# Mutations in a nanobody against a Roadblock/LAMTOR2 domain

The nanobody covers a surface formed by the target's N-terminal strand, the helix that follows it, and a helical stretch nearer the C terminus. The target is a Roadblock/LAMTOR2 domain-containing protein from Eutreptiella gymnastica, and the sequence may represent one domain of it.

Target: MTTVEFSFDDFFNELLKRHRGLEAIVITDANGIICIKAVAQHVTELPNIKQMTATMTLATEQAAKLRMGNSKSILLCYNSHNVLQYSDAPLMVTLVGDNKDGTGNSGMLYTIMGLMQSSQIMDELKAKIQHETDMDDTFLA

Starting nanobody: QVQLVESGGGLVQAGGSLRLSCAASGFDFSKRDLYWYRQAPGKEREWVAAIYYKDGVTEYADSVKGRFTISRDNAKNTVYLQMNSLKPEDTAVYYCYVPYGGQYWGQGTQVTVSA

The predicted pose of the binder on its target:
Amino acid sequence: MTTVEFSFDDFFNELLKRHRGLEAIVITDANGIICIKAVAQHVTELPNIKQMTATMTLATEQAAKLRMGNSKSILLCYNSHNVLQYSDAPLMVTLVGDNKDGTGNSGMLYTIMGLMQSSQIMDELKAKIQHETDMDDTFLA
Amino acid sequence: QVQLVESGGGLVQAGGSLRLSCAASGFDFSKRDLYWYRQAPGKEREWVAAIYYKDGVTEYADSVKGRFTISRDNAKNTVYLQMNSLKPEDTAVYYCYVPYGGQYWGQGTQVTVSA
Repeated sequence: MTTVEFSFDDFFNELLKRHRGLEAIVITDANGIICIKAVAQHVTELPNIKQMTATMTLATEQAAKLRMGNSKSILLCYNSHNVLQYSDAPLMVTLVGDNKDGTGNSGMLYTIMGLMQSSQIMDELKAKIQHETDMDDTFLA
Repeated sequence: QVQLVESGGGLVQAGGSLRLSCAASGFDFSKRDLYWYRQAPGKEREWVAAIYYKDGVTEYADSVKGRFTISRDNAKNTVYLQMNSLKPEDTAVYYCYVPYGGQYWGQGTQVTVSA
């Protein structure tokens, strides 16, 4: 039996490997600071990830102006990519799928959203971030 | 003090079935995601199935989907892998796995599927 320290990066990289067409998983805190950035090894060109997540968060804020309550998710479908963002408060999760051959379609992205919401992983990540915030008062962007 | 003990492996003819068990101790079993992996000789360990704790959602590798079923019995602290319609390509050592707070692997159980 081999015991190794758990790695969030390894977990998300394995998730990318399991789902062909999933190109990226980006998780940010309430202030937009990147907590997790995982990009599939075969992907060499993605848009500016920081700008993408910020733009999706702004779109979520504008969606509240429809007065239908908070949106559960926002999906933007482009010719080459699909981008899904949803809240797992206080975190925001952004998923990017390949749309060039249909393997990263919207259905796959919502399946990944459901798996992550069913998993212990988000609870573990929130606990790690809370611990780091308590220990590093000077860590700020 | 996490312990994972797999059992139920063996030799079986192609088309046959086996049920693997993994008895767990040393952690709160009911609140953990549980996984099965396998490793064939000369190959990297590969993921086979997962069962997620919050609502029991399951996930399978494409190569086993429709043939394998992962399940859990929280009263017995045991995770299962029901393997049906076995193929020679399923021959491997099968491991149960628990992540988070450390990565814990069982010692494995051999499954051999003869043609």

All structures and outcomes here are model predictions, plausible but untested by experiment. Numbering runs sequentially along each chain and follows no antibody scheme. Mutations are always in the binder, and each variant is built on and compared with the reference, the best design up to that point.

## Y35L/Y52L/E59R

In CDR1, Y35 grazes target F11 and R18. In CDR2, Y52 rests on target L115, S118 and S119, while E59 forms a salt bridge with target R18, hydrogen-bonds to H19 and touches L115. With Y35L/Y52L/E59R, the binder is predicted to fall far short of the reference. No reliable pose emerges. Placing arginine beside target R18 may turn attraction into repulsion, although the other mutations could contribute.

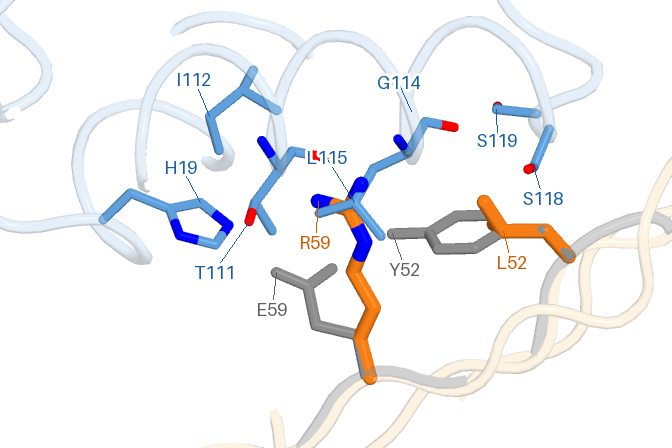
E59R and Y52L overlaid on the reference pose near target H19, L115 and S118, with old side chains gray, new ones orange and target residues blue. These views use one predicted model apiece and draw its polar contacts as dashes; the discussion ignores those that don't recur across predictions.

## D33A/Y35H/Y53K

D33 in CDR1 hydrogen-bonds to target S119 and Q120. Y53 in CDR2 lies against target Q120 and hydrogen-bonds to D123, and Y35 makes only glancing contact. D33A/Y35H/Y53K appears to impair predicted binding severely. The model cannot place the binder with confidence. Alanine lacks the side-chain hydrogen bonds of aspartate, which is one possible cause among the three changes.

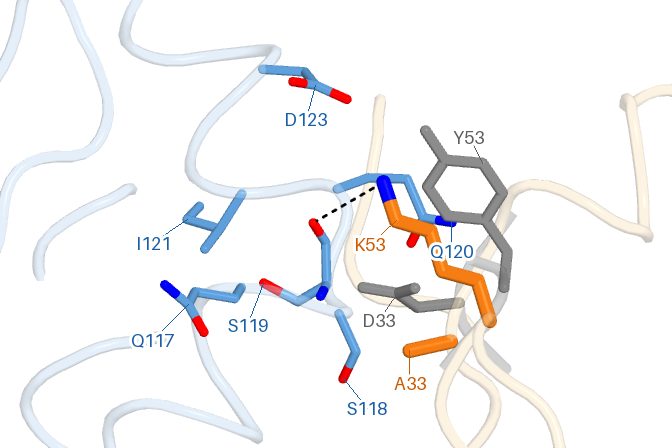
Y53K and D33A near target S119, Q120 and D123.

## D33T

This variant changes only D33, the partner of target S119 and Q120. Against the reference, D33T is predicted to leave a much poorer binder. It has no dependable pose. Threonine is polar but uncharged and branched close to the backbone, so the site probably needs the charge or geometry of the carboxylate.

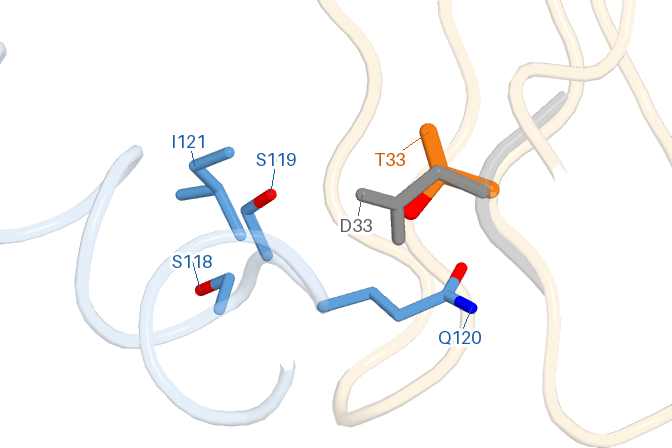
D33T overlaid on the reference pose beside target S119 and Q120.

## Y52R/G101S/Y104S

Y52 covers target L115, S118 and S119. In CDR3, G101 brushes target F6 and Y104 rests on target T3. With Y52R/G101S/Y104S, predicted affinity worsens sharply. The binder finds no convincing position. Losing two aromatic rings and adding a positive charge near target R18 could both be costly.

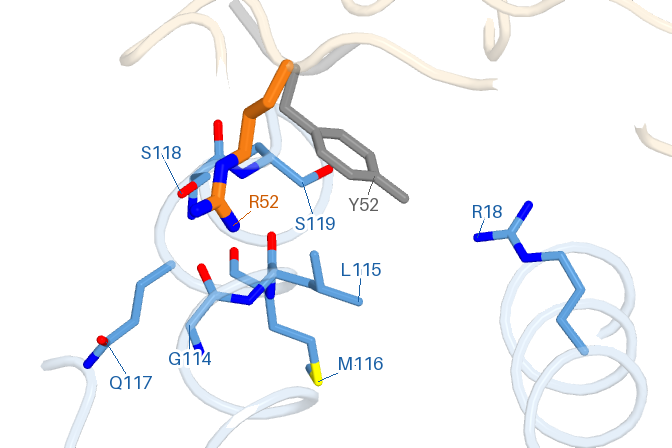
Y52R overlaid on the reference pose near target R18, L115 and S119.

## K31S/G101F

K31 in CDR1 lies at the edge of target Q120, and G101 at the edge of target F6. As long as it carries K31S/G101F, the binder is expected to underperform the reference. S31 still skims target Q120, F101 finds no lasting partner, and binder D55 gains contact with target S118. These contacts do not explain the decline, though the CDR3 loop may depend on glycine's flexibility.

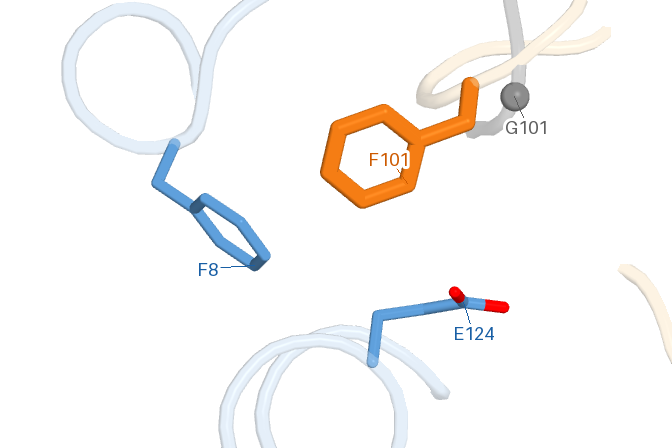
G101F with target F8 and E124.

## Q103K

Q103 in CDR3 pairs backbone to backbone with target V4, lies against V4 and F6, and hydrogen-bonds to the E5 backbone. Q103K appears to improve binding in the model and becomes the reference. Lysine keeps the pairing and packing, and trades the bond to target E5 for a salt bridge with target D10. Its hydrocarbon stem and charged tip likely suit a greasy patch with an acid beside it.

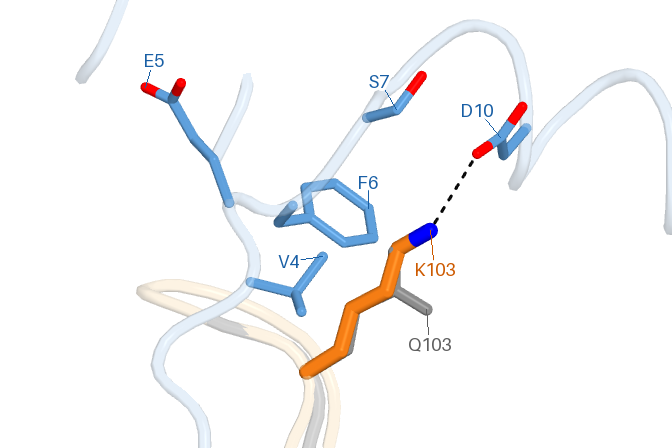
Q103K near target V4, F6 and D10.

## K54S/E59T

K54 in CDR2 shares a backbone hydrogen bond with target S118 and forms a salt bridge with target D123. E59 pairs with target R18. K54S/E59T is predicted to make the binder much poorer than the reference. No trustworthy pose remains, plausibly because both salt bridges disappear together.

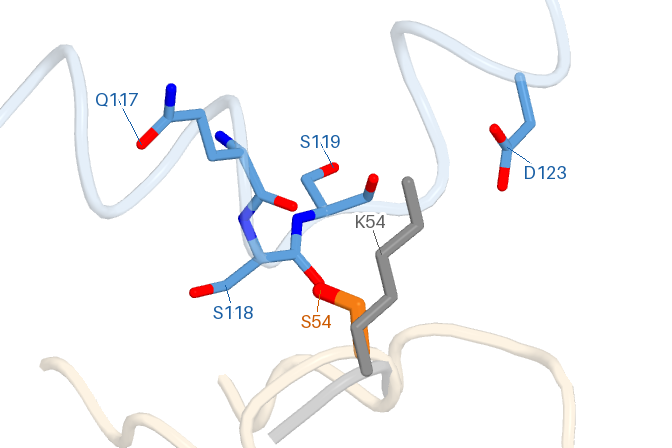
K54S overlaid on the reference pose near target S118 and D123.

## R32H/L34M/P99V

In CDR1, R32 just reaches target Q120 and L34 has no stable target contact. P99 in CDR3 rests on target F6. With R32H/L34M/P99V, predicted affinity improves, and this variant becomes the reference. H32 settles against target Q120, while M34 remains out of contact. V99 touches target F6 and I121 and makes a backbone hydrogen bond to Q120.

Nearby, binder Y52 gains contact with target F11 and Y53 packs against target D123, whereas Y100 loses target F6 and S119. Fuller packing around target Q120 and I121 may explain the gain, but no mutation is tested alone.

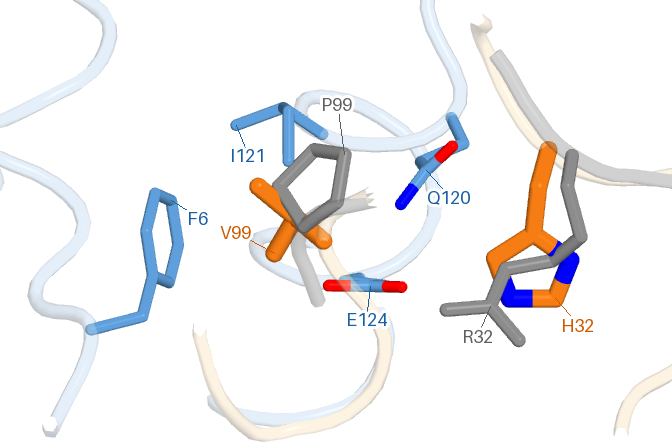
P99V and R32H near target F6, Q120 and I121.

## K103R/Y104H

K103 contacts target V4, F6 and D10, and Y104 rests on target T3. With K103R/Y104H, the binder is predicted to track the reference closely, and the reference stays. R103 preserves the backbone pairing and the salt bridge, and H104 still lies on target T3. A long cation and a flat ring apparently suffice here.

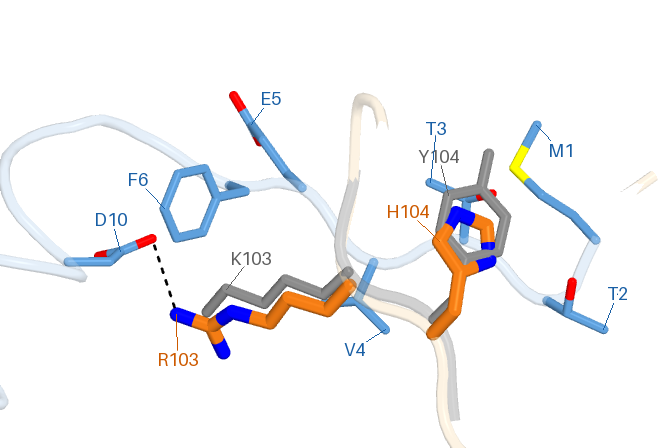
K103R and Y104H near target T3, V4 and D10.

## K103E

The mutation replaces K103, the salt-bridge partner of target D10. K103E appears to impair modelled binding greatly. The binder adopts a different pose, with E103 against target T60, N70, S71 and S87. Repulsion from target D10 likely disfavors the original site.

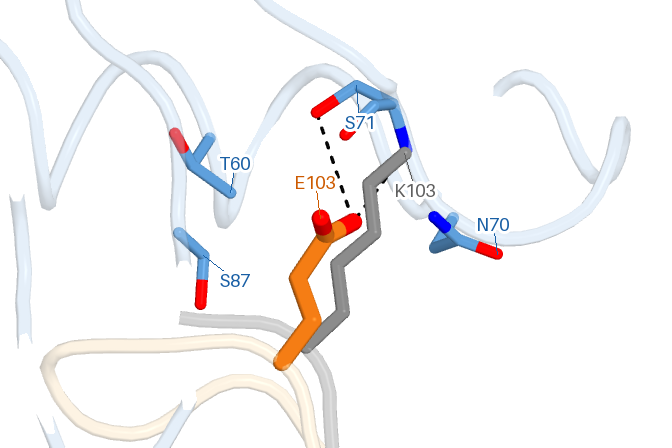
K103E near target T60, N70, S71 and S87, with the earlier binder overlaid on the variant's pose.

## K54S/V57F/K103F

K54 contacts target Q117, S118 and D123, and V57 in CDR2 sits on target L115 and S118. K103 pairs with target D10. Against the reference, K54S/V57F/K103F is predicted to leave a far weaker binder. Its placement is uncertain. Two salt bridges are forfeited, and phenylalanine may be too bulky at position 57.

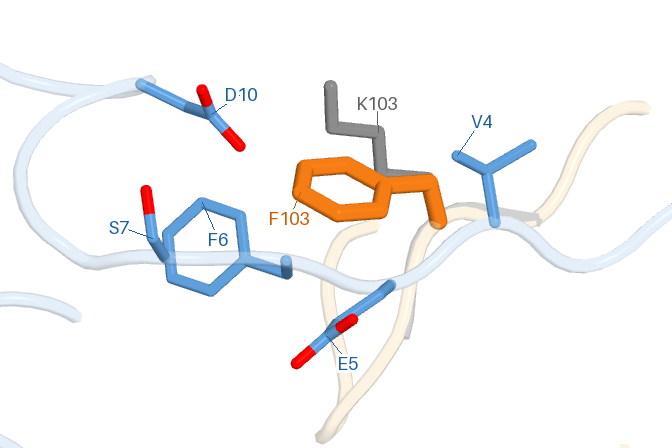
K103F overlaid on the reference pose near target V4, F6 and D10.

## Y52H/D55G/E59D

Y52 now spans target F11, L115, S118 and S119 and hydrogen-bonds to R18. D55 has no persistent contact, and E59 engages target R18 and H19. With Y52H/D55G/E59D, predicted affinity drops steeply. The model settles on no credible pose. Histidine and aspartate resemble the residues they replace but are shorter, so reach may matter as well as chemistry.

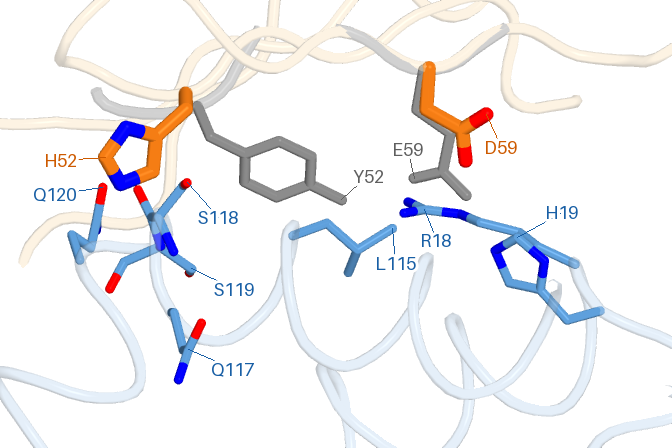
Y52H and E59D overlaid on the reference pose near target R18, H19 and L115.

## Y35L/Y104T

Y35 lightly touches target F11 and R18, and Y104 lies on target T3. As long as Y35L/Y104T is included, the binder is expected to underperform the reference by a wide margin. L35 only grazes target R18, T104 loses contact, and binder K103 no longer rests on target F6. The ring at 104 may steady CDR3, or Y35 may matter more than its sparse contacts suggest.

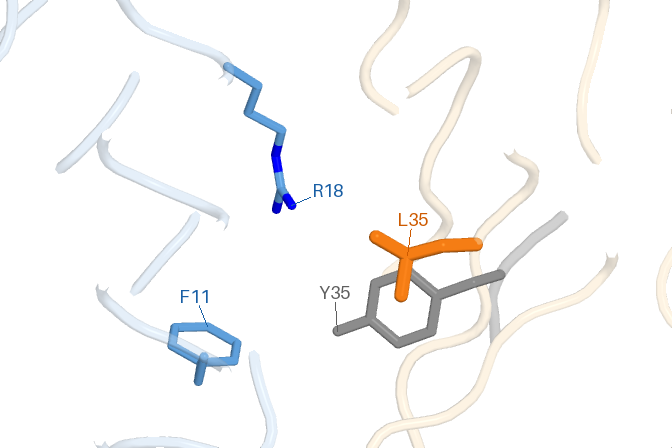
Y35L near target F11 and R18.

## V57P/G102K

V57 sits on target L115 and S118, while G102 in CDR3 skirts target V4 and F6. V57P/G102K appears to improve predicted binding and becomes the reference. P57 keeps both contacts, and K102 forms a salt bridge with target E5. Binder W105 gains a backbone hydrogen bond with target T2, and Y53 reaches target S118. The added charge pair and longer strand pairing may help, as may a stiffer CDR2.

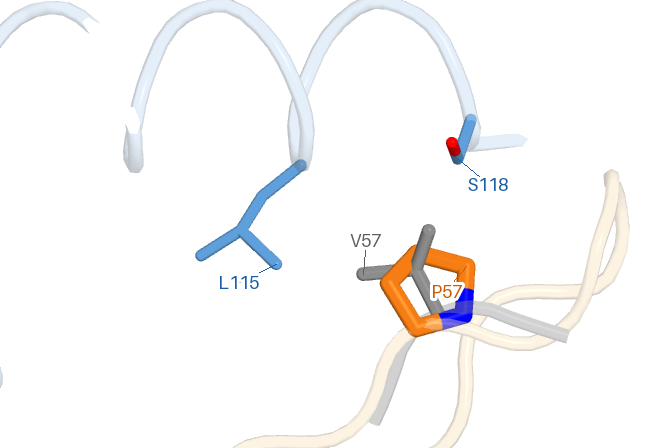
V57P beside target L115 and S118.

## Y52W/K54Y/E59Q

Y52 and E59 both engage target R18 and L115, and K54 lies along target S118. Y52W/K54Y/E59Q is predicted to leave the binder far poorer than the reference. No well-defined pose is found. Glutamine cannot form the salt bridge, and the larger side chains may crowd the site.

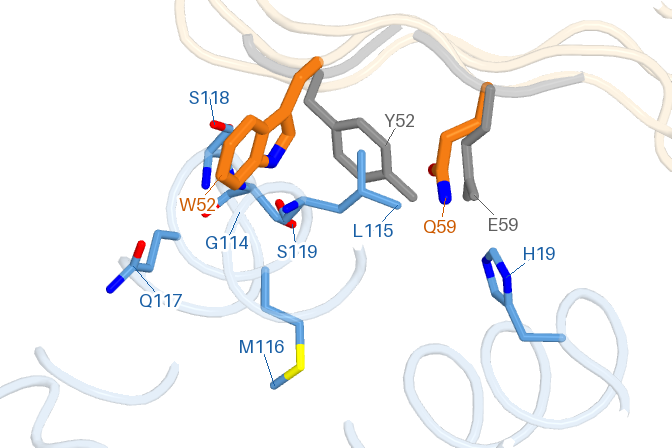
Y52W and E59Q overlaid on the reference pose near target H19, L115 and S118.

## The final design

The best design carries R32H/L34M/V57P/P99V/G102K/Q103K. It is predicted to bind far better than the starting nanobody, and its interface is modelled with confidence.

Final nanobody: QVQLVESGGGLVQAGGSLRLSCAASGFDFSKHDMYWYRQAPGKEREWVAAIYYKDGPTEYADSVKGRFTISRDNAKNTVYLQMNSLKPEDTAVYYCYVVYGKKYWGQGTQVTVSA

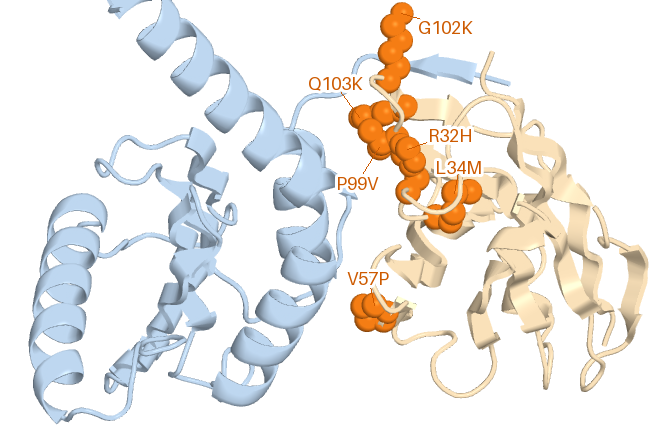
The final complex, with the target pale blue, the binder pale orange and side chains that differ from the start as orange spheres.

## What the target wants

Along the target's N-terminal strand, the predictions favor backbone pairing from binder positions 103 and 105, with long, positive side chains facing target D10 and E5. Lysine or arginine serves at 103, and lysine at 102 accompanies a gain. Position 104 appears to suit a ring against target T3.

Around target L115 to I121, they favor aspartate at 33 and the retention of Y52, Y53 and K54, with E59 reaching target R18 and H19. Compact nonpolar residues at 57 and 99 and histidine at 32 also fit. Only positions 33 and 103 are tested singly, so the other preferences are less certain.

The clearest changes to avoid are a negative charge at 103 and threonine in place of D33. Every variant that replaces Y35, Y52, K54, E59 or G101 is also predicted to bind worse, even when the substitutes are chemically similar.